The target was (R)-2-hydroxyglutarate dehydrogenase (hgdH) from Acidaminococcus fermentans.

Target sequence: MKVLCYGVRDVELPIFEACNKEFGYDIKCVPDYLNTKETAEMAAGFDAVILRGNCFANKQNLDIYKKLGVKYILTRTAGTDHIDKEYAKELGFPMAFVPRYSPNAIAELAVTQAMMLLRHTAYTTSRTAKKNFKVDAFMFSKEVRNCTVGVVGLGRIGRVAAQIFHGMGATVIGEDVFEIKGIEDYCTQVSLDEVLEKSDIITIHAPYIKENGAVVTRDFLKKMKDGAILVNCARGQLVDTEAVIEAVESGKLGGYGCDVLDGEASVFGKDLEGQKLENPLFEKLVDLYPRVLITPHLGSYTDEAVKNMVEVSYQNLKDLAETGDCPNKIK

Starting nanobody, numbered sequentially along the chain: QLQLVESGGGLVQPGGSLRLSCAASGFTFSSYAMAWVRQPHGKGLEYIATISYSGSRTYYSDSVKGRFTISRDNAKNTLYLQMNSLKPEDTAMYYCARTIYVDSGKTYDYKGQGTQVTVSS

Computed backbone of the complex, before any changes:
């Protein structure tokens, strides 16, 4: 079976090759994304494609795939909105995705940002990088074992974040729209108001549900403890960016960390050094460093996450090819 | 056996009020987020409101915000929708739904049979 893998970075190639030892596919990895007729035509002679989120399986590209004889569409992503699912079904394409690849990767990044903000390491290391070793009062920190950490969203990622903070000695409370069983050893499930009232650190791990809107609003921020830390490594739309900027500027938030931004495509993946950012809110966020930390959607950019995305995509293809079904089939 | 049974629909004049009820059985109602959705004749499902398992969080679509109130009584396994200031545009079949969240969004894994609401002078 011949498989074309889009959007593959050089550091990922050894993982694609190693995972293929159990499957024996004839794989071709390209750095290109599925975004033009020309990149769709690269699938000539291939039986299957593995997409990324910046690949657009729109009607035009799906028509090209149908003419080329592509049979299977896989995406190594949890999101599937880049695929016109209704039209792909109409054309008869079996499709599969990767719903979960490493909750630990995302949770670890959130914990890292929280701890950098709590211990002032971005501030301190930026000064020592310029040979300033003077200690000042801003470097004085609360130990995490004396903090209450609030986890908003207790799915798989939020529970891992709760476990990590618990292991560091923090008091951990959490909130979810569902009652979550089996977390009692490391997390007390409470109301959102209690998370807001009690937490020194809040980390967001809720899904974005368009009908529900943002979770972090001006009212949310007003109810937080003065000087508390907020981290969002989930979805950019969960946070009102203007409200967060105001809260950091006023000192209501002691720090803000994120791996995602609403509208992040305008900046993430690009080298914009020396340029003014098109979005003025993003310009303000960058100017708030080191009280604001921004990582450019790196939550899944780890060895284990990539391995899981690739292995699951290869297994999804095997299942679809052998049985016409798989556990991760896009319905 | 899982069941969601809606009631309380009917004919009402514009500006009027109705209260819908949904009796739930066959699952641990108090552990699930619940929703109301509606289907106007000849159209797709429209989201109305969501309530968390405890009732501590509620969400509303823009079309009903300020007029409708979702609530629940976990002791009675019952979901409610108080509908005030009803408009002809609110005419639809109203469904009680059990909400689950998946990695790509939310969905309803079970929906009741519905109750008809008709707003007409």
């Amino acid at each position: 079976m011949k498989v074309l893998c889009y959007g593959v970075r050089d550091v990922e190639l050894p993982i694609f090759e190693a995972c293929n030892k159990e499957f024996g596919y004839d794989i071709k990895c390209v750095p290109d994304y599925l975004n033009t007729k020309e990149t769709a035509e690269m699938a000539a002679g291939f039986d299957a494609v593995i997409l990324r989120g910046n690949c657009f399986a729109n009607k035009q590209n799906l028509d090209i795939y149908k003419k080329l004889g592509v049979k299977y569409i896989l995406t190594r992503t949890a999101g599937t909105d880049h695929i016109d699912k209704e039209y792909a079904k109409e054309l008869g394409f079996p499709m599969a995705f990767v719903p979960r690849y490493s909750p630990n990767a995302i949770a670890e990044l959130a914990v890292t940002q929280a701890m950098m903000l709590l211990r002032h390491t971005a501030y301190t290391t930026s000064r020592t990088a310029k040979k300033n070793f003077k200690v000042d009062a801003f470097m004085f920190s609360k130990e995490v074992r004396n903090c209450t950490v609030g986890v908003v969203g207790l799915g798989r990622i939020g529970r891992v974040a709760a476990q990590i903070f618990h292991g560091m000695g923090a008091t951990v409370i959490g909130e979810d729209v569902f009652e979550i069983k089996g977390i009692e050893d490391y997390c007390t499930q409470v109301s959102l108001d209690e998370v807001l009232e009690k937490s020194d650190i809040i980390t967001i791990h809720a899904p974005y549900i368009k009908e529900n809107g943002a979770v972090v609003t001006r009212d949310f921020l007003k109810k937080m403890k003065d000087g508390a830390i907020l981290v969002n490594c989930a979805r950019g739309q969960l946070v009102d960016t203007e409200a967060v900027i105001e809260a950091v500027e006023s000192g209501k938030l002691g720090g803000y960390g994120c791996d995602v931004l609403d509208g992040e495509a305008s900046v993430f993946g690009k080298d914009l050094e020396g340029q003014k950012l098109e979005n003025p809110l993003f310009e303000k966020l960058v100017d708030l460093y080191p009280r604001v930390l921004i990582t450019p959607h790196l939550g899944s950019y780890t060895d284990e996450a990539v391995k899981n995305m690739v292995e699951v995509s290869y297994q999804n293809l095997k299942d679809l090819a052998e049985t016409g079904d798989c556990p991760n089939k896009i319905k | 056996q899982l069941q969601l049974v809606e009631s309380g629909g009917g004919l009402v004049q514009p500006g009027g009020s109705l209260r819908l009820s949904c009796a739930a059985s066959g699952f641990t109602f108090s552990s699930y987020a619940m929703a109301w959705v509606r289907q106007p004749h000849g159209k797709g499902l429209e989201y109305i409101a969501t309530i968390s398992y405890s009732g501590s969080r509620t969400y509303y679509s823009d079309s009903v915000k300020g007029r409708f109130t979702i609530s629940r009584d976990n002791a009675k396994n019952t979901l409610y929708l108080q509908m005030n200031s009803l408009k002809p545009e609110d005419t639809a079949m109203y469904y009680c739904a059990r909400t689950i969240y998946v990695d790509s969004g939310k969905t309803y894994d079970y929906k009741g049979q519905g109750t008809q609401v008709t707003v007409s002078s």

All structures and binding outcomes described here were computed, not measured.

The first variant, A33G/R57T/T99L, was no more likely to bind than the starting nanobody, by the model. It removed a methyl group in CDR1, removed a positive charge in CDR2 and made the base of CDR3 more hydrophobic. Neither design could be placed reliably on the target, and the starting sequence remained the baseline.

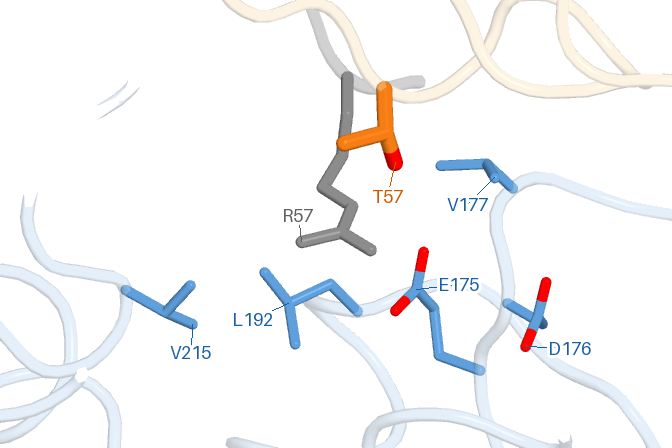
R57T beside target Glu175, Val177 and Leu192, with the old side chain gray, the new one orange and target residues blue. Each close-up shows one of several predicted models, with close polar atoms joined by dashes; only those that persist from model to model count as bonds in the text.

A33V/R57T left predicted binding equally poor. A branched side chain at binder position 33, paired with Thr57, produced no well-defined complex.

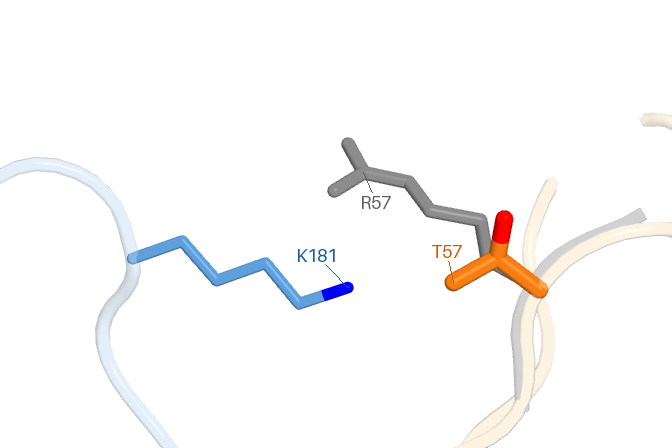
R57T near target Lys181, with the old binder laid onto the new pose.

Y32W/R57T fared no better in the calculation. With a larger aromatic ring in CDR1 alongside Thr57, the binding mode was still unresolved.

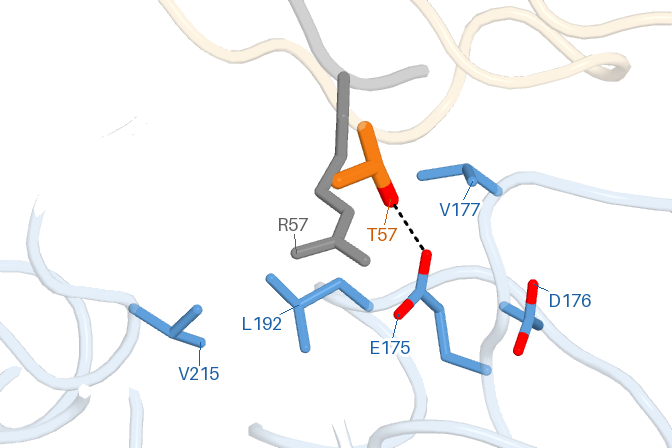
R57T with target Glu175, Asp176, Val177 and Leu192.

A33S/S52L also left the prediction unchanged. Adding a hydroxyl in CDR1 and a hydrophobic side chain in CDR2 gave no dependable contacts.

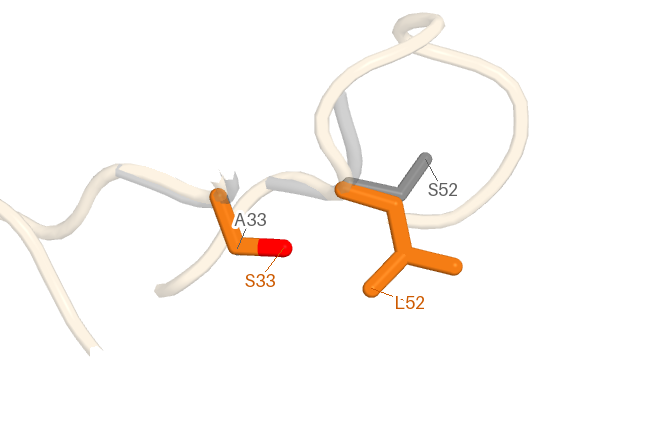
A33S/S52L, with the old binder laid onto the new pose and no target residue close enough to draw.

R57T/K106R was predicted to bind as poorly as the start, although it was carried forward as the baseline. It removed the CDR2 charge and exchanged one cation for another in CDR3, without settling the nanobody's placement.

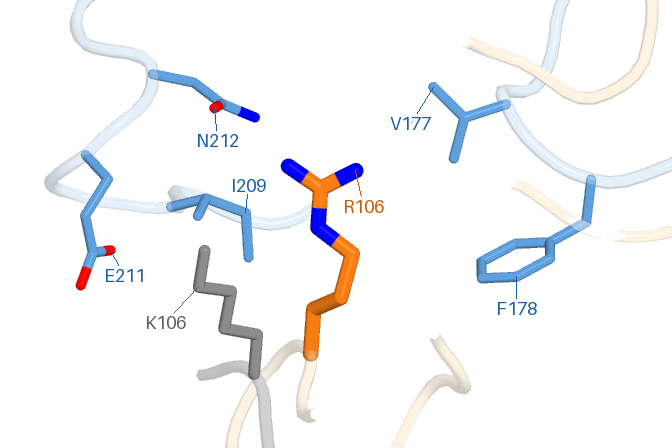
K106R near target Val177, Phe178, Ile209 and Glu211.

T50L/R106K made no difference to predicted binding and was not retained. Leucine at the start of CDR2, with lysine restored at position 106, left the pose uncertain.

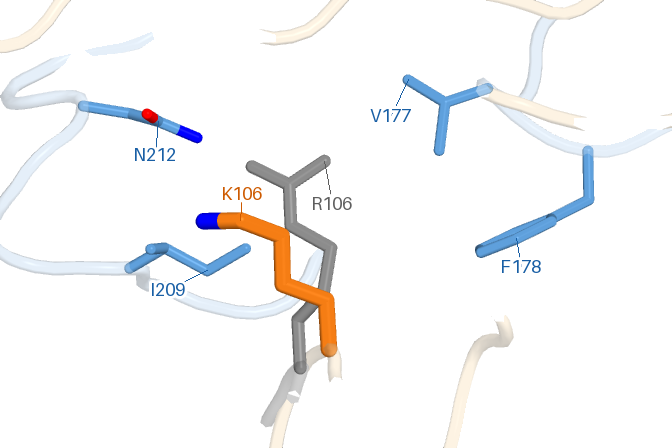
R106K near target Val177, Phe178 and Ile209.

R106W was strongly favored by the calculation and became the baseline. The nanobody now adopted a well-defined pose, with Trp106 against Val177, Phe178 and Ile209, which lie in two target loops. These nonpolar side chains probably suited a broad indole ring much better than the flexible, charged lysine or arginine. As the only substitution, it accounted for the gain.

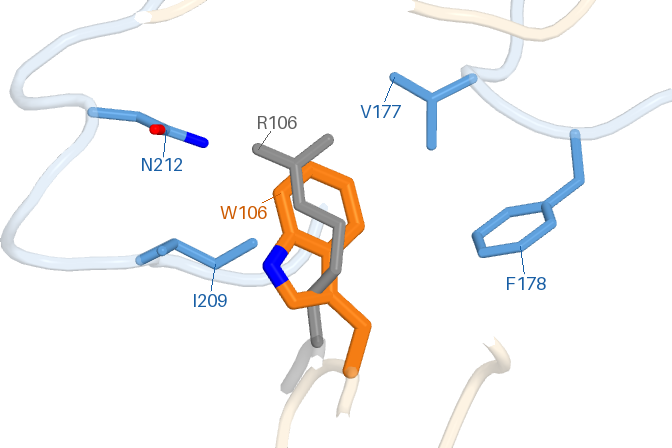
R106W with target Val177, Phe178 and Ile209.

With W106F, predicted affinity decreased. Phenylalanine kept the contacts with target Phe178 and Ile209 but no longer reached Val177. In this background the smaller ring apparently covered too little of the patch, and Trp106 stayed.

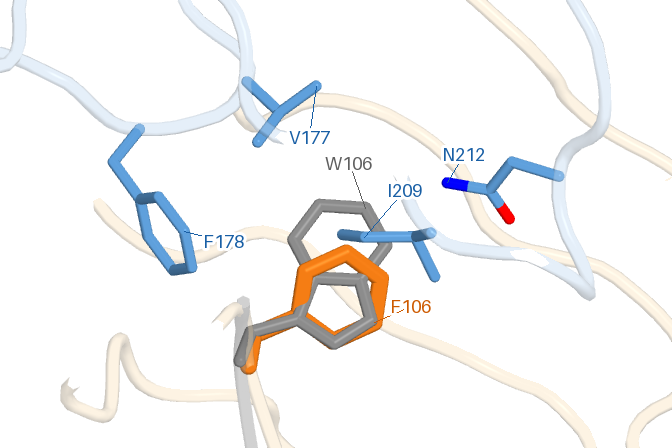
W106F with target Val177, Phe178 and Ile209.

S61R/W106L was much less likely to bind, by the model. The reliable pose disappeared, and with it the packing that Trp106 had supplied. Loss of the large ring may have contributed, but the variant also put a bulky cation at framework position 61, where serine had made no consistent contact. The two effects could not be separated.

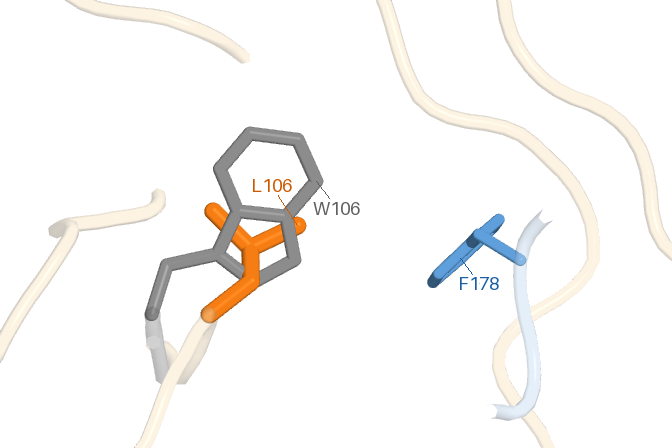
W106L near target Phe178, with the old binder laid onto the new pose.

T57R/Y59F/V102T/W106I increased predicted affinity and became the baseline. Binder Thr57 had only grazed target Glu175 and Leu192, whereas the restored arginine lay against both and formed a salt bridge with the glutamate. Just beyond CDR2, Phe59 kept the tyrosine's contact with target Asn212 and added Val177. Ile106 held target Phe178 and Ile209 but gave up Val177, and position 102 in CDR3 remained out of steady contact. A hydrogen bond from binder Tyr47 to target Asn212 was lost. The gains at positions 57 and 59 plausibly outweighed these losses, although no substitution was tested alone.

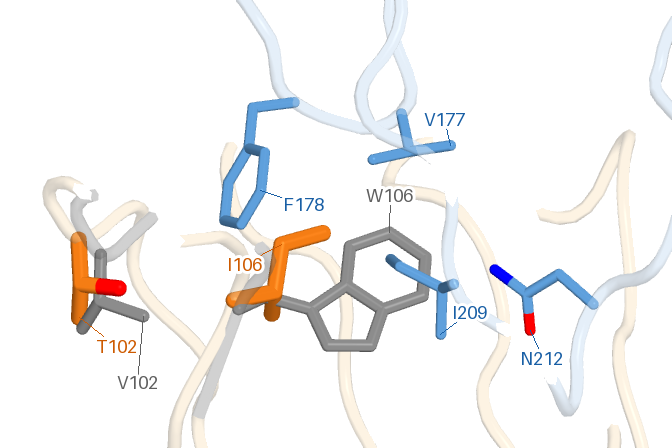
W106I and V102T, with target Val177, Phe178 and Ile209.

Y101R/T102V/I106W left predicted affinity about the same and was not kept. In CDR3, Tyr101 had hydrogen-bonded to target Asp176 and rested against Asp176, Phe178 and Pro207. Arginine made a salt bridge to Asp176 and kept Phe178, but lost Pro207. Trp106 regained target Val177, binder Thr99 met Phe178, and Val102 made no lasting contact. The gains may simply have balanced the lost tyrosine packing.

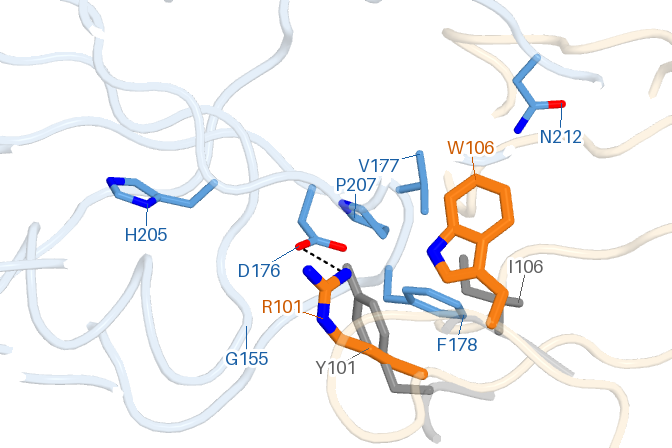
Y101R and I106W, with target Asp176, Val177, Phe178 and Pro207.

S31R/A33W was strongly disfavored by the calculation, and no reliable pose remained. In the baseline, these CDR1 residues lay directly against a target loop: Ser31 hydrogen-bonded to Glu179, including backbone to backbone, and Ala33 touched Val177 and Phe178. So close an approach probably left little room for arginine or a rigid indole, though either substitution could have been responsible.

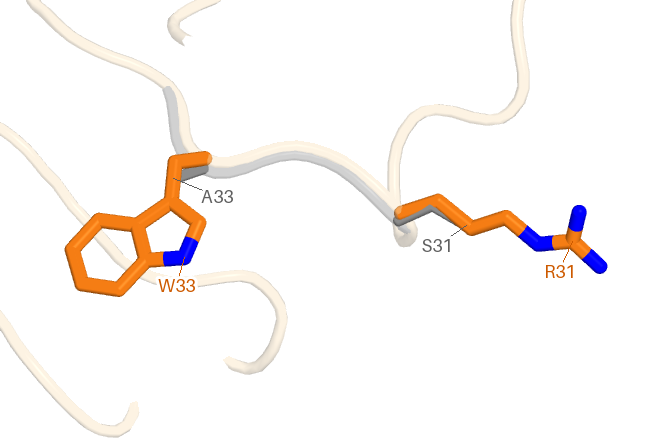
S31R/A33W, with the old binder laid onto the new pose and no target residue within drawing range.

Y101R/S104Y/I106W was about as likely to bind as the baseline, by the model, and was set aside. Arg101 again exchanged the tyrosine's hydrogen bond for a salt bridge with target Asp176, touching Gly155 but not Pro207. In CDR3, Tyr104 reached target Ala78 and Gly79, where serine had had no steady partner. Trp106 gained target Val177 as binder Ala33 lost it, and binder Thr99 met Phe178. The wider footprint brought no computed advantage.

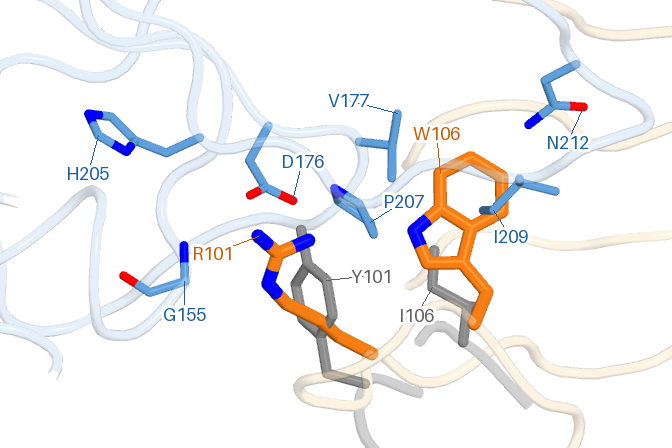
Y101R and I106W, with target Gly155, Asp176, Val177 and Ile209.

F59W/S104E was favored by the calculation and became the baseline. Trp59 lay against target Val177 and Asn212, as phenylalanine had, and its larger ring may have covered them more fully. Glu104 made a contact that serine had lacked, with target Phe97, through packing and without a salt bridge. Either substitution, or both, could have produced the gain.

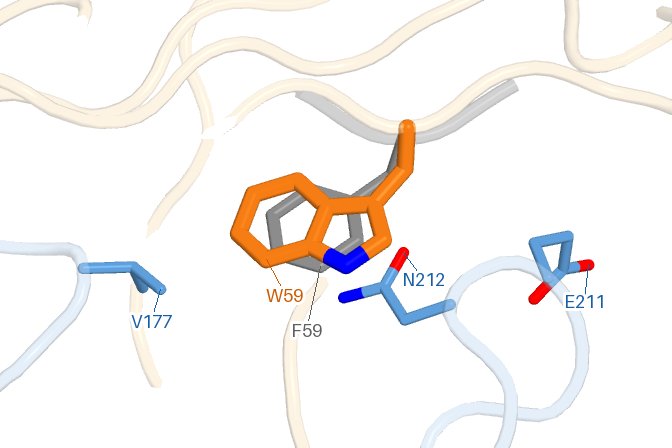
F59W with target Val177, Glu211 and Asn212.

With A33W/W59A, predicted affinity decreased sharply, and the nanobody moved to a different pose. Trp33 had no stable partner, whereas alanine had touched target Val177 and Phe178. Ala59 met target Phe178 in place of Val177 and Asn212. Both variants carrying Trp33 had now fared very badly, suggesting that the ring did not fit there, although removal of Trp59 confounded this case.

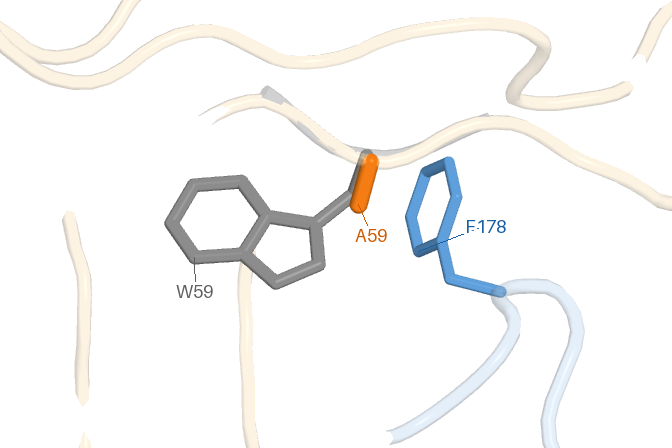
W59A near target Phe178, with the old binder laid onto the new pose.

S56T/R98K/Y101R/I106W slightly increased predicted affinity, and all four substitutions entered the baseline. The conservative changes at position 56 in CDR2 and position 98 just before CDR3 involved no persistent target contact, before or after. Arg101 paired with target Asp176 and kept Phe178 while losing Pro207. Trp106 touched target Phe178 and Ile209, as isoleucine had, and binder Ala33 lost Val177. Since Y101R/I106W had appeared in two neutral variants, the contacts did not clearly explain this small gain.

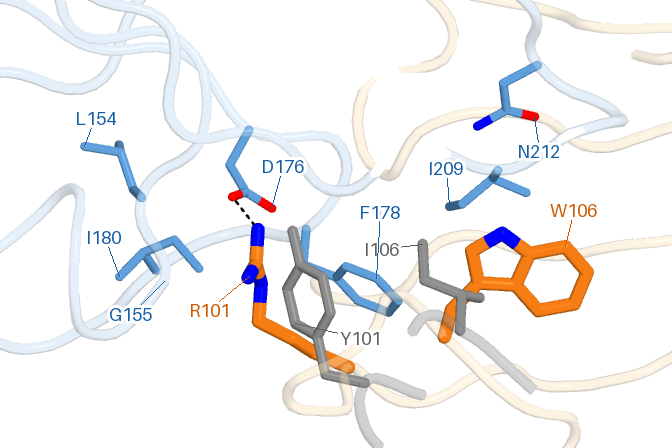
Y101R and I106W, with target Asp176, Phe178 and Ile209.

A33M/W59S was slightly disfavored by the calculation and was dropped. Met33 kept the alanine's contact with target Phe178 and added Val177, suggesting that a flexible chain could be accommodated there. Ser59 replaced the indole's packing against target Val177 and Asn212 with a hydrogen bond to Asn212. Elsewhere, binder Arg57 and Arg101 gained packing against target Val177 and Asp176, respectively. Binder Glu104 formed a salt bridge with target Arg235, while binder Asp103 lost one with Arg156. The new contacts may have partly compensated for the missing ring.

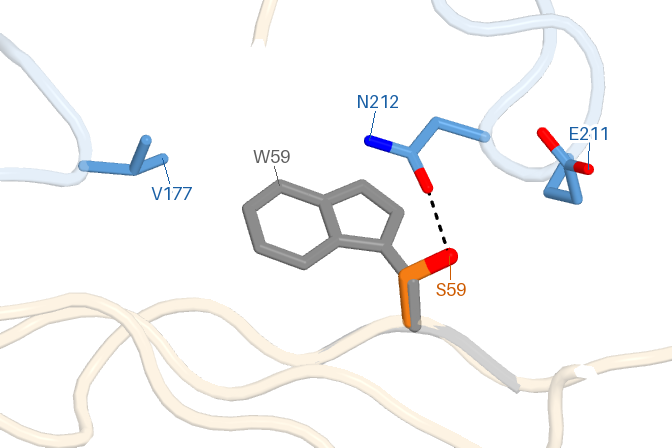
W59S with target Val177, Glu211 and Asn212.

T28D/D103P left predicted affinity essentially unchanged, and the baseline stood. In CDR3, proline gave up the salt bridges from Asp103 to target Arg100 and Arg156 and leaned against target Pro99. In CDR1, where Thr28 had made no steady contact, aspartate paired with target Lys181 but also approached the like-charged Glu179. Binder Ala33, Tyr53 and Arg101 gained contacts with target Val177, Gln189 and Gly155, respectively, so added packing may have offset the lost charge pairs.

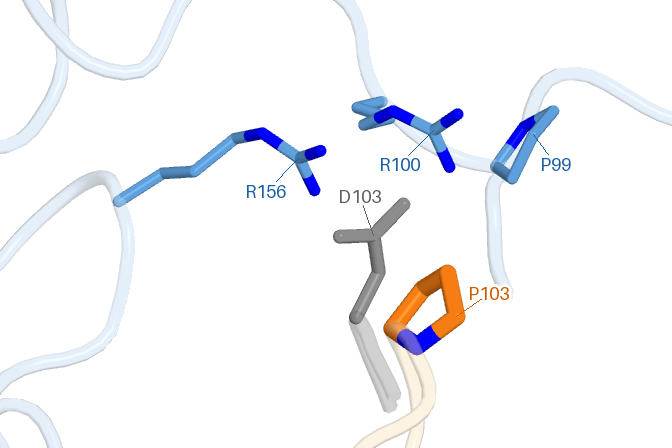
D103P with target Pro99, Arg100 and Arg156.

T28D alone was neither favored nor disfavored by the calculation and was not adopted. Asp28 again lay near both target Lys181 and Glu179, where attraction and repulsion plausibly cancelled. New contacts from binder Ala33, Arg101 and Glu104 to target Val177, Gly155 and Phe97, respectively, brought no net benefit. Comparison with the preceding variant implied that D103P was also roughly neutral.

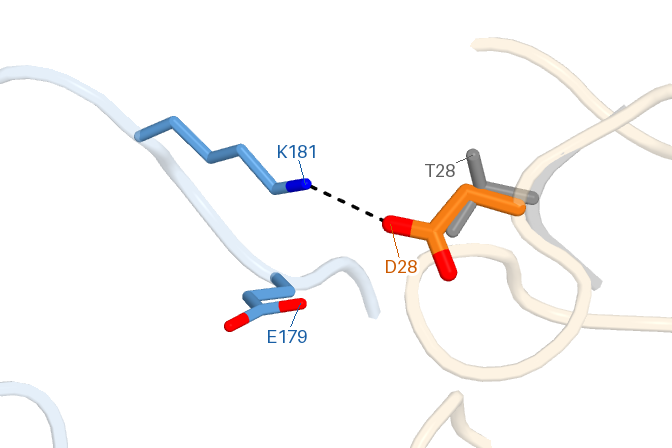
T28D with target Glu179 and Lys181.

The best design overall was the baseline established by S56T/R98K/Y101R/I106W. It differed from the start by S56T/Y59W/R98K/Y101R/V102T/S104E/K106W, had a confidently modelled interface and was far more likely to bind, by the model.

Final sequence: QLQLVESGGGLVQPGGSLRLSCAASGFTFSSYAMAWVRQPHGKGLEYIATISYSGTRTWYSDSVKGRFTISRDNAKNTLYLQMNSLKPEDTAMYYCAKTIRTDEGWTYDYKGQGTQVTVSS

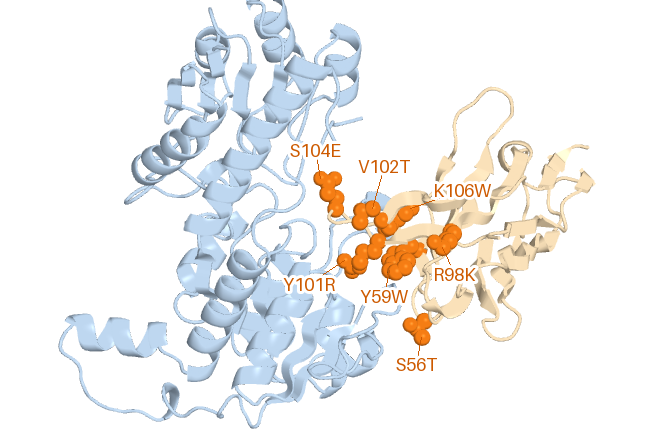
The final complex, with the target pale blue, the binder pale orange and side chains that differ from the start as orange spheres.

Overall, the predictions favored a binder that surrounded target Val177 and Phe178 with nonpolar and aromatic surface. The clearest preference was for a hydrophobic residue at binder position 106, against target Phe178 and Ile209. Tryptophan outperformed arginine and phenylalanine in direct comparisons, while isoleucine served in designs with Arg57 and Phe59 or Trp59. Binder Tyr32, Ala33, Ser52, Tyr53 and Thr99 added to this packing, and a large aromatic at position 59 spanned target Val177 and Asn212. Backbone hydrogen bonds joined binder Ser31 and Tyr53 to target Glu179 and Val177, respectively.

Around this core, the favored designs carried complementary charges: binder Arg57 against target Glu175, Arg101 against Asp176, and Asp103 against Arg100 and Arg156. The last two pairings appeared replaceable, since variants with Tyr101 or Pro103 did about as well. The predictions argued against a cation at position 106 and, less cleanly, against tryptophan at 33, a small residue at 59 or arginine at 31 or 61, each seen only alongside another substitution. Extra peripheral contacts, such as those of binder Asp28 or Tyr104, came with no predicted gain.